# Mutating a minibinder against a gamma-butyrobetaine hydroxylase-like domain

The target was a gamma-butyrobetaine hydroxylase-like N-terminal domain-containing protein from Pseudomonadota.

Target sequence: MSERWPTEIRLSGDKRILTVAFDGGGRFELPAEYLRVSSPSAEVQGHSPAERKVLGGKRDVAILSVEPIGNYAVKLFFDDMHDTGIYGWDYLFDLGREYRNRWSTYLRELEERGLTRDRVTSAPAKTSHGSGGCGSGGCGCH

Starting binder sequence: GLREVLRRFLAGEASEEEIAEVAYRMVRAEEEGSSELLLIYFQLMRAVHERNPEAMMRYYERFRRLYERLRQ

This is the structural model for those sequences.
Amino acid sequence: MSERWPTEIRLSGDKRILTVAFDGGGRFELPAEYLRVSSPSAEVQGHSPAERKVLGGKRDVAILSVEPIGNYAVKLFFDDMHDTGIYGWDYLFDLGREYRNRWSTYLRELEERGLTRDRVTSAPAKTSHGSGGCGSGGCGCH
Amino acid sequence: GLREVLRRFLAGEASEEEIAEVAYRMVRAEEEGSSELLLIYFQLMRAVHERNPEAMMRYYERFRRLYERLRQ
């Protein structure tokens, strides 16, 4: 049994929790914020581990839609207009299994950089948010 | 349509990717996003991957019925 297949994929009514379950075991309720800051997209991960971005300001993000990719992944569309993350089944499983460690690491990384989860306290505009195209257009949260 | 590409697949005349493209367009057309339709999509795609015609027809029928209900 080397391949994982989903037995549950469900977006909550408030669009802030994606539940995934797999044959062979594992059922995870994944917060949209966690999925957003863990996006496998190069926009977040860069092209090397050293380029990975630590994103603040995502506490209130929601998932607008979940679209299938082939038989092996879903693409998540977030309400901050991030739509380039393709989440394969193994990655979703790893995110679920490693949630406590990954989330605590993320919170520590935010603190080290003087960032918070809250949008209201976002960094001064002088920092380059700016390698991503997300700074204009479409982001209508709050 | 989806039934036709599944028939072609069983005849060796279509690929798994062609099925995914047709089924994807149906899922996308229901943008309000039934989680149930999405799960059936992957159940169908699993049946296709495993080359199980009985499961393919079973999940095709479930997919079609739900799709039509959601479109009303």
């Amino acid at each position: 049994m080397s391949e994982r297949w989903p037995t549950e994929i469900r977006l909550s009514g408030d669009k802030r929790i994606l539940t995934v379950a797999f044959d062979g075991g594992g059922r995870f309720e994944l917060p949209a914020e966690y999925l957003r800051v863990s996006s496998p997209s190069a926009e977040v991960q860069g092209h090397s581990p050293a380029e990975r971005k630590v994103l603040g300001g995502k506490r209130d993000v929601a998932i607008l839609s979940v679209e299938p990719i082939g038989n092996y992944a879903v693409k998540l569309f977030f309400d901050d207009m991030h739509d380039t993350g393709i989440y394969g089944w193994d990655y979703l499983f790893d995110l679920g299994r490693e949630y406590r460690n990954r989330w605590s690491t993320y919170l520590r990384e935010l603190e080290e950089r003087g960032l918070t989860r809250d949008r209201v306290t976002s960094a001064p505009a002088k920092t380059s948010h700016g390698s991503g195209g997300c700074g204009s257009g479409g982001c209508g949260c709050h | 349509g989806l039934r036709e590409v599944l028939r072609r697949f069983l005849a060796g005349e279509a690929s798994e990717e062609e099925i995914a493209e047709v089924a994807y367009r149906m899922v996308r057309a229901e943008e309000e996003g039934s989680s149930e339709l999405l799960l059936i999509y992957f159940q169908l795609m699993r049946a296709v991957h495993e080359r199980n015609p009985e499961a393919m027809m079973r999940y095709y029928e479930r997919f079609r019925r739900l799709y039509e209900r959601l479109r009303q």

All structures, and the effects of all mutations, were computed rather than measured.

Candidate 1. The binder bearing Y41F/R46Q was predicted to stick far less well than the starting design, the first incumbent. Binder Tyr41 had packed on target Pro68 and hydrogen-bonded to the Gly70 backbone, while binder Arg46 lay against target Trp5 and formed a salt bridge with Asp23. Phenylalanine lacks the hydroxyl and glutamine the charge, so both polar links were probably at risk, but no reliable pose emerged.

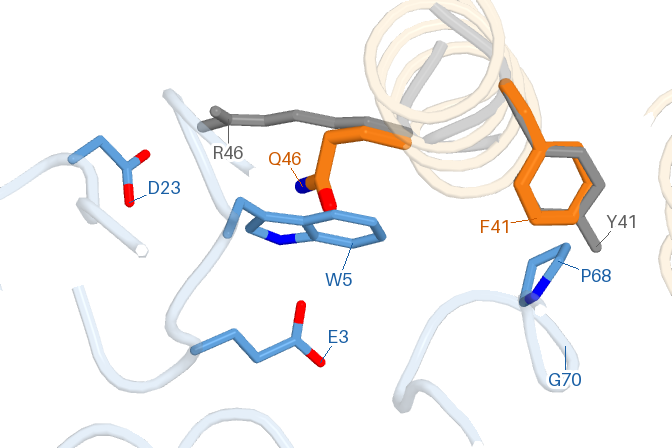
Y41F/R46Q laid onto the earlier design's pose near target Trp5, Asp23, Pro68 and Gly70, with old side chains gray, new ones orange and target residues blue. These views use one predicted model apiece and draw its polar contacts as dashes; the text goes by what most predictions agree on, which may be fewer bonds.

Candidate 2. The model estimated that Y41F/H49V sharply diminished binding, again without a trustworthy pose. Valine replaced the binder histidine ring that had rested on target Trp5. The shared Y41F cast suspicion on losing the hydroxyl, though it was never tested alone.

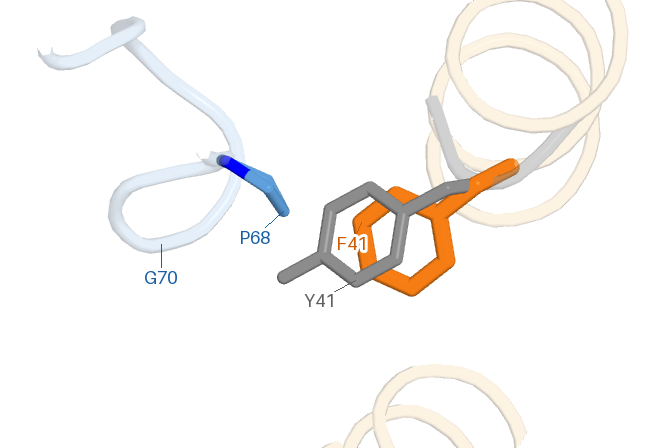
Y41F beside target Pro68 and Gly70.

Candidate 3. With A20S/L39Y, predicted binding worsened greatly. Binder position 20 grazed target Gly70 before and after. Leu39 had packed on Thr7 and Glu8 in a target strand, whereas tyrosine kept only Thr7. The larger ring may have fitted poorly, even though binder Gln43 gained a hydrogen bond to the target's Pro6 backbone.

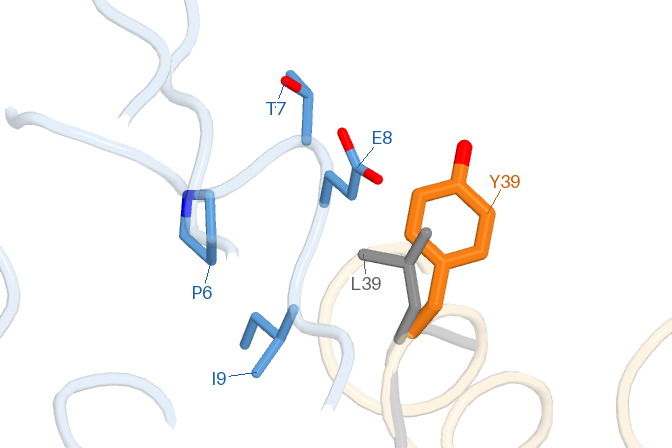
L39Y beside target Pro6, Thr7, Glu8 and Ile9.

Candidate 4. For R28G/R46K, computed binding was much lower. Binder Lys46 kept both the Trp5 packing and the Asp23 salt bridge on the target, and Gly28 gave up only a faint touch on target Glu67. The contacts did not explain so large a drop.

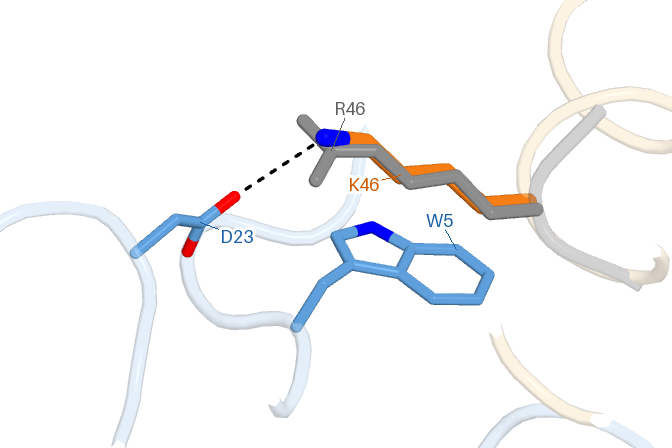
R46K beside target Trp5 and Asp23.

Candidate 5. With A20E/L39F in place, the binder was expected to bind less well. Its Glu20 packed on target Gly70, which alanine had only brushed, and Phe39 retained target Thr7 and Glu8. Binder Gln43 again bonded to the target's Pro6 backbone, but binder Phe42 lost its packing there. A ring at 39 may have nudged its own helix out of place.

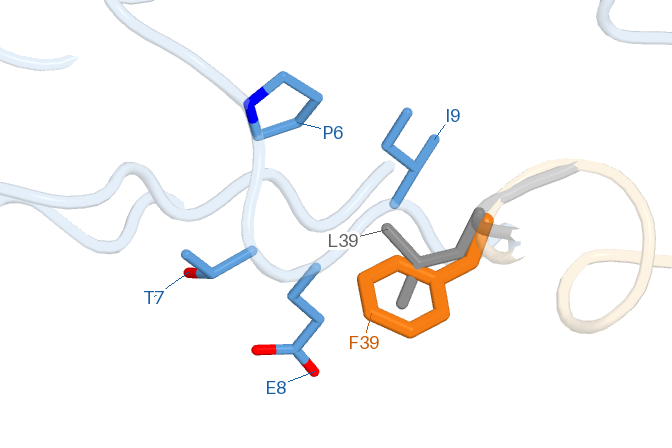
L39F beside target Pro6, Thr7, Glu8 and Ile9.

Candidate 6. The A11R/S35D pair outperformed the incumbent in the prediction and replaced it. Binder position 11 made no lasting target contact either way. Asp35, like the serine before it, packed on target Arg10 and hydrogen-bonded to the Leu11 backbone. A negative charge beside Arg10 could have helped, but no salt bridge appeared, and a contribution from Arg11 could not be excluded.

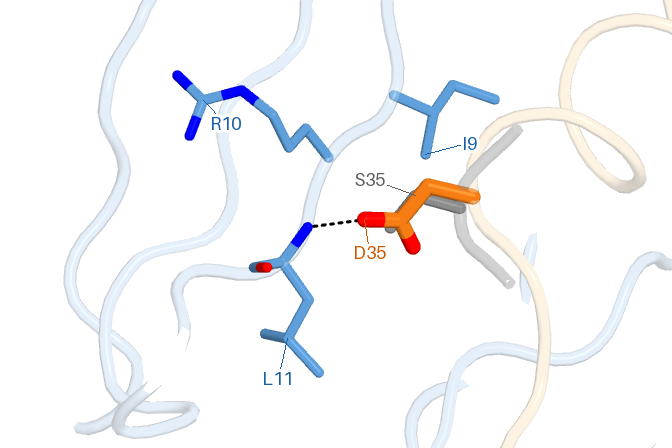
S35D beside target Ile9, Arg10 and Leu11.

Candidate 7. The binder carrying E16S/M45L was modelled as holding on less well than the new incumbent. Both positions had met Asn71 in a target loop. Leu45 preserved methionine's packing, but the short Ser16 lost glutamate's hydrogen bond, making that the more visible explanation.

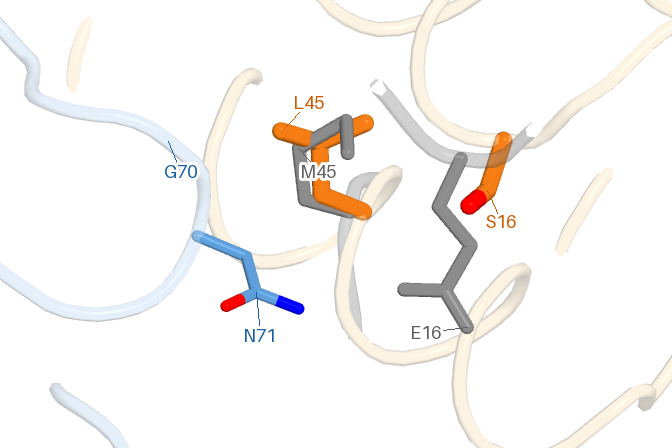
E16S/M45L beside target Gly70 and Asn71.

Candidate 8. By the model's estimate, E16Q/H49S weakened binding substantially. Binder Gln16 only skimmed target Asn71 instead of hydrogen-bonding to it. The incumbent's His49 packed on target Trp5 and hydrogen-bonded to Glu3, whereas serine merely brushed Trp5 and Asn71. Loosening both sites probably added up.

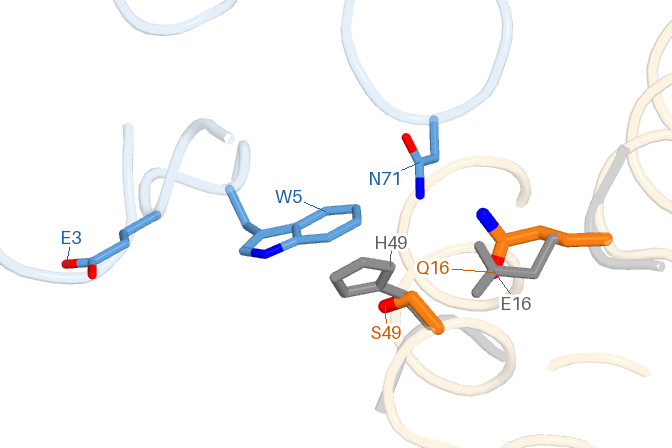
E16Q/H49S beside target Glu3, Trp5 and Asn71.

Candidate 9. Under L39P/F42L, predicted binding fell steeply and no dependable pose was found. The incumbent's Leu39 lay along target Pro6 through Ile9, and its Phe42 nestled among target Pro6, Ile9, Pro68, Asn71, Val74 and Trp89. Proline tends to disrupt a helix, and leucine would be expected to fill this largely hydrophobic pocket less fully.

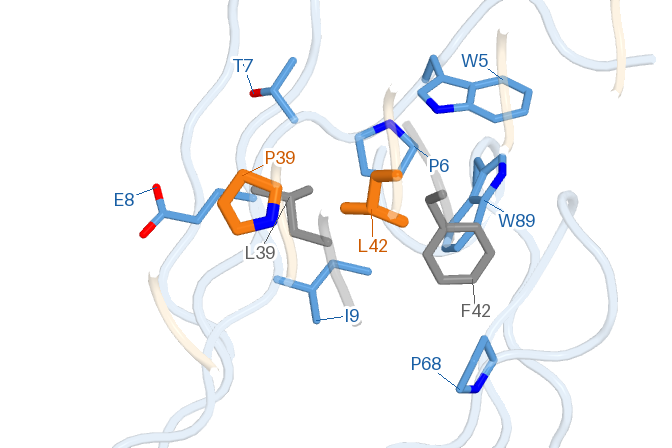
L39P/F42L beside target Pro6, Ile9, Pro68 and Trp89.

Candidate 10. For D35S/R64S, expected binding was lower. The restored binder Ser35 kept the hydrogen bond to target Leu11 but no longer packed on Arg10, while position 64 had no persistent target contact. This fitted a preference for aspartate at 35 without proving it, especially as serine had packed on Arg10 in the starting design.

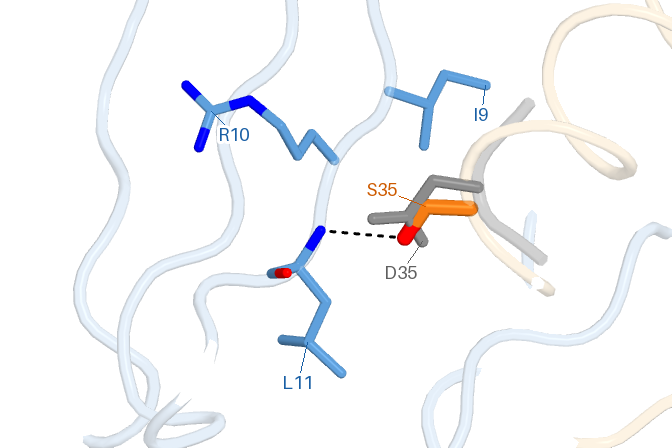
D35S beside target Ile9, Arg10 and Leu11.

Candidate 11. With F42V/R46K, the binder was predicted to bind far more weakly, and it could not be placed with confidence. Valine is much smaller than the ring that had reached target Trp89 and its neighbors. Lysine at binder position 46 had preserved arginine's contacts in candidate 4, but that design also fared badly, so neither mutation could be cleared.

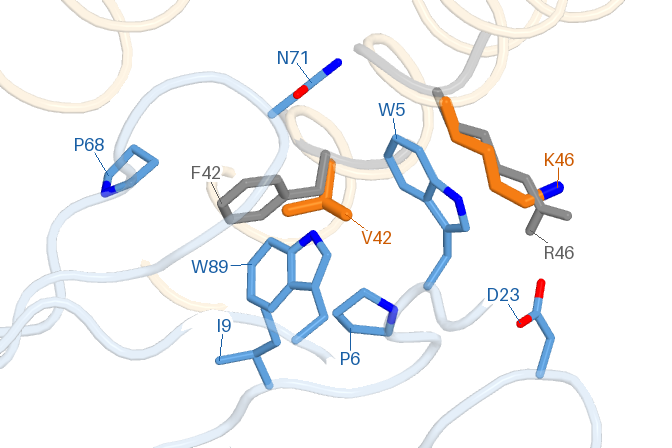
F42V/R46K beside target Trp5, Ile9, Asp23 and Trp89.

Candidate 12. The E16Q/R46F combination fell far short of the incumbent in predicted binding, with no credible pose. Phenylalanine might still lie against target Trp5, but it cannot form a salt bridge with Asp23. Binder Gln16 had already failed to keep the hydrogen bond to target Asn71 in candidate 8.

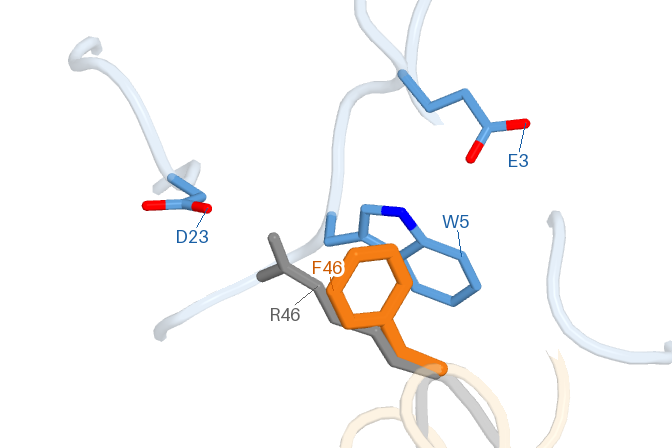
R46F laid onto the earlier design's pose near target Glu3, Trp5 and Asp23.

Candidate 13. The binder bearing L39M/R46I was predicted to stick much less well, and its placement was uncertain. Methionine was a fairly mild substitute for leucine along the target's Pro6 to Ile9 stretch. Isoleucine, short and uncharged, could not pair with target Asp23 and seemed the likelier cause.

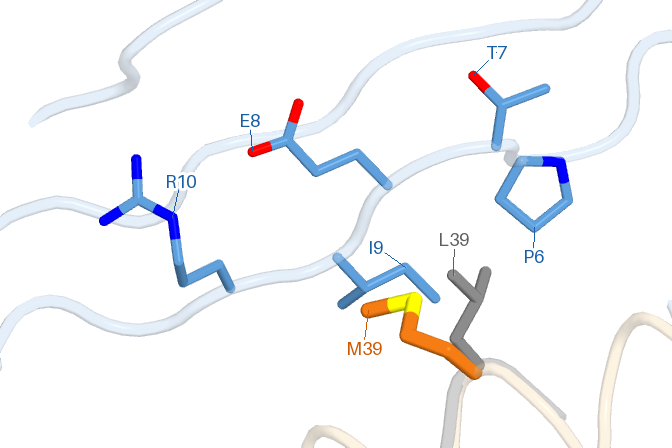
L39M laid onto the earlier design's pose near target Pro6 through Arg10.

Candidate 14. The model estimated that A29E/D35T reduced binding. Binder position 29 had no stable target contact before or after. Thr35 abandoned target Arg10 and Leu11, instead packing on Ile9 and hydrogen-bonding to its backbone. As with serine, removing the negative charge near Arg10 may have been costly.

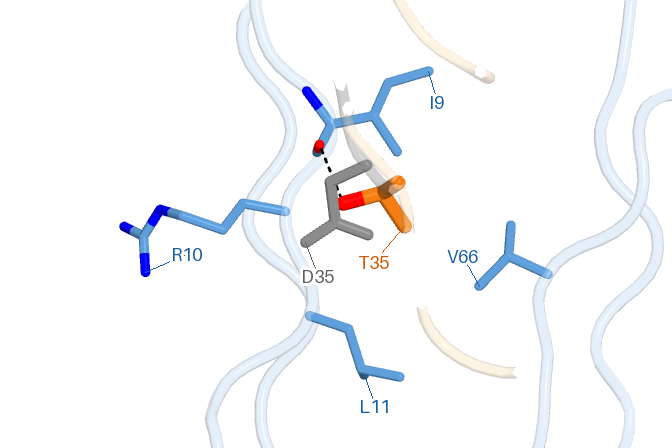
D35T beside target Ile9, Arg10, Leu11 and Val66.

Candidate 15. With L39K/R46Q, computed binding dropped heavily, leaving no convincing pose to inspect. Lysine brought a charge to where binder Leu39 had packed along the target strand, and glutamine removed the charge that had paired with target Asp23. Either could have done the damage.

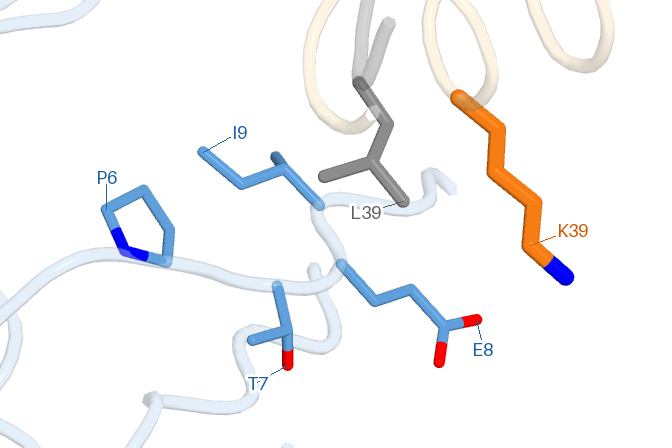
L39K beside target Pro6, Thr7, Glu8 and Ile9.

Candidate 16. For E17A/E30I, predicted binding was higher, and this design became the incumbent. Neither binder position, 17 in the second helix or 30 in the following loop, touched the target consistently before or after. Shedding two negative charges might have altered the binder's fold or long-range electrostatics, but the contacts offered no explanation.

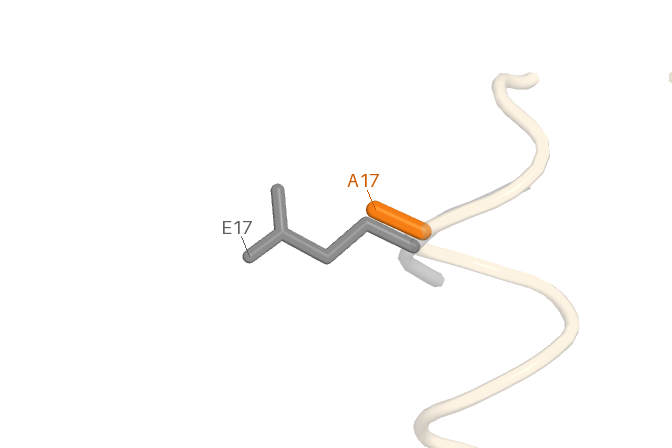
E17A, with no target residue close enough to be drawn.

Candidate 17. With Y24G/S34N added, the binder was expected to bind better still, and both mutations were kept. Binder Tyr24 had packed on target Glu67 and Pro68 and hydrogen-bonded to Glu67, whereas glycine only grazed Pro68. Binder Arg28 also lost a salt bridge it had by then formed with Glu67, and loop position 34 made no regular target contact. Removing a bulky ring may have let the helices settle more comfortably, though the lost contacts alone would not have suggested a gain.

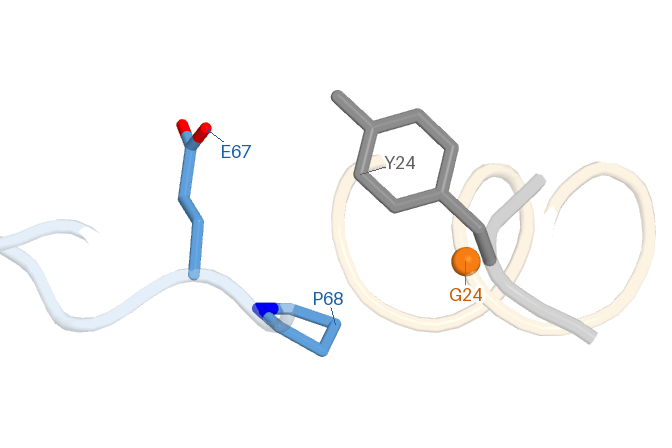
Y24G beside target Glu67 and Pro68.

Candidate 18. The L38W/L39R pair ranked far below the incumbent in predicted binding. Binder Trp38 kept leucine's packing on target Ile9, Val66 and Pro68 and added Val74. Arg39 formed a salt bridge with target Glu8 but left Pro6, Thr7 and Ile9. Binder Arg28 regained its Glu67 salt bridge and reached target Phe77, and Phe42 met target Thr7. However, binder Val27 and Phe42 both lost target Pro68, and Asp35 lost its bond to Leu11. The larger side chains seemed to have bought new contacts by displacing the central ones.

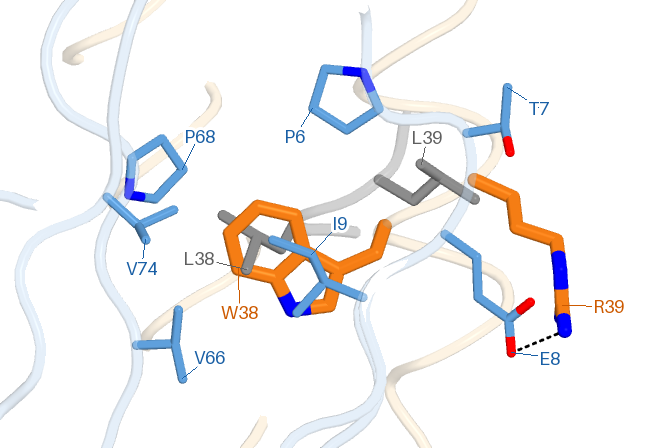
L38W/L39R beside target Glu8, Ile9, Val66, Pro68 and Val74.

Candidate 19. The binder bearing L39V/F42L was predicted to stick far less well than the incumbent. Its Val39 retained only target Glu8. Its Leu42 still reached target Pro6, Ile9 and Trp89 but lost Pro68, Asn71 and Val74. The smaller side chains apparently left the heart of the interface underfilled.

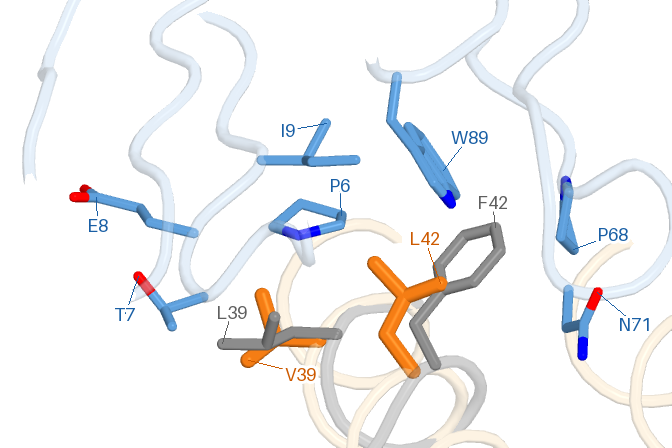
L39V/F42L beside target Pro6, Glu8, Ile9, Pro68 and Trp89.

The best design overall was candidate 17, carrying A11R/E17A/Y24G/E30I/S34N/S35D. It was predicted to bind far better than the starting design, with a confidently modelled interface.

Final binder sequence: GLREVLRRFLRGEASEAEIAEVAGRMVRAIEEGNDELLLIYFQLMRAVHERNPEAMMRYYERFRRLYERLRQ

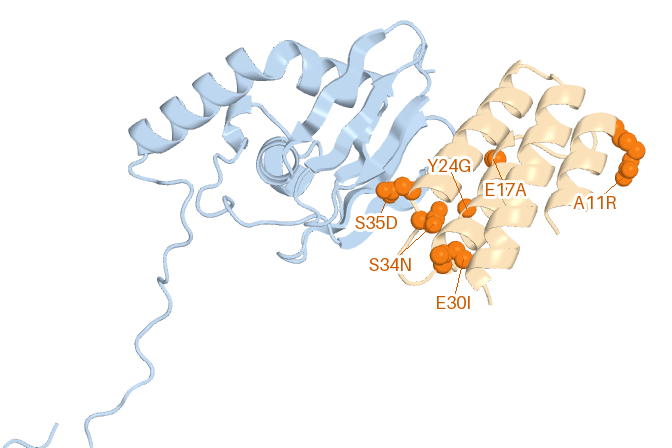
The final complex, with the target pale blue, the binder pale orange and side chains that differ from the start as orange spheres.

Because mutations always came in pairs, the preferences of single positions remained inferences. The predictions favored an interface carried by the binder's third helix, with aromatic Phe42 in the target pocket formed by Pro6, Ile9, Pro68, Asn71, Val74 and Trp89. Medium-sized hydrophobic residues flanked it: binder Leu38 on target Ile9, Val66 and Pro68, Leu39 along Pro6 to Ile9, and Val27 on Pro68.

Around that core, the predictions favored an acidic binder residue at 35 beside target Arg10 and Leu11, Tyr41 bonding to the Gly70 backbone, and Glu16 and Met45 meeting Asn71. They also favored Arg46 for target Trp5 and Asp23, with the His49 ring on Trp5 as well. The bulky binder Tyr24 appeared dispensable, and changes away from the contact surface were worth trying.

The modelled results argued against shrinking Phe42, enlarging Leu38, or replacing Leu39, Tyr41, Arg46, His49 or Glu16, since every candidate that did so fared worse. Even a new salt bridge or hydrogen bond did not rescue predicted binding when the central packing was disturbed.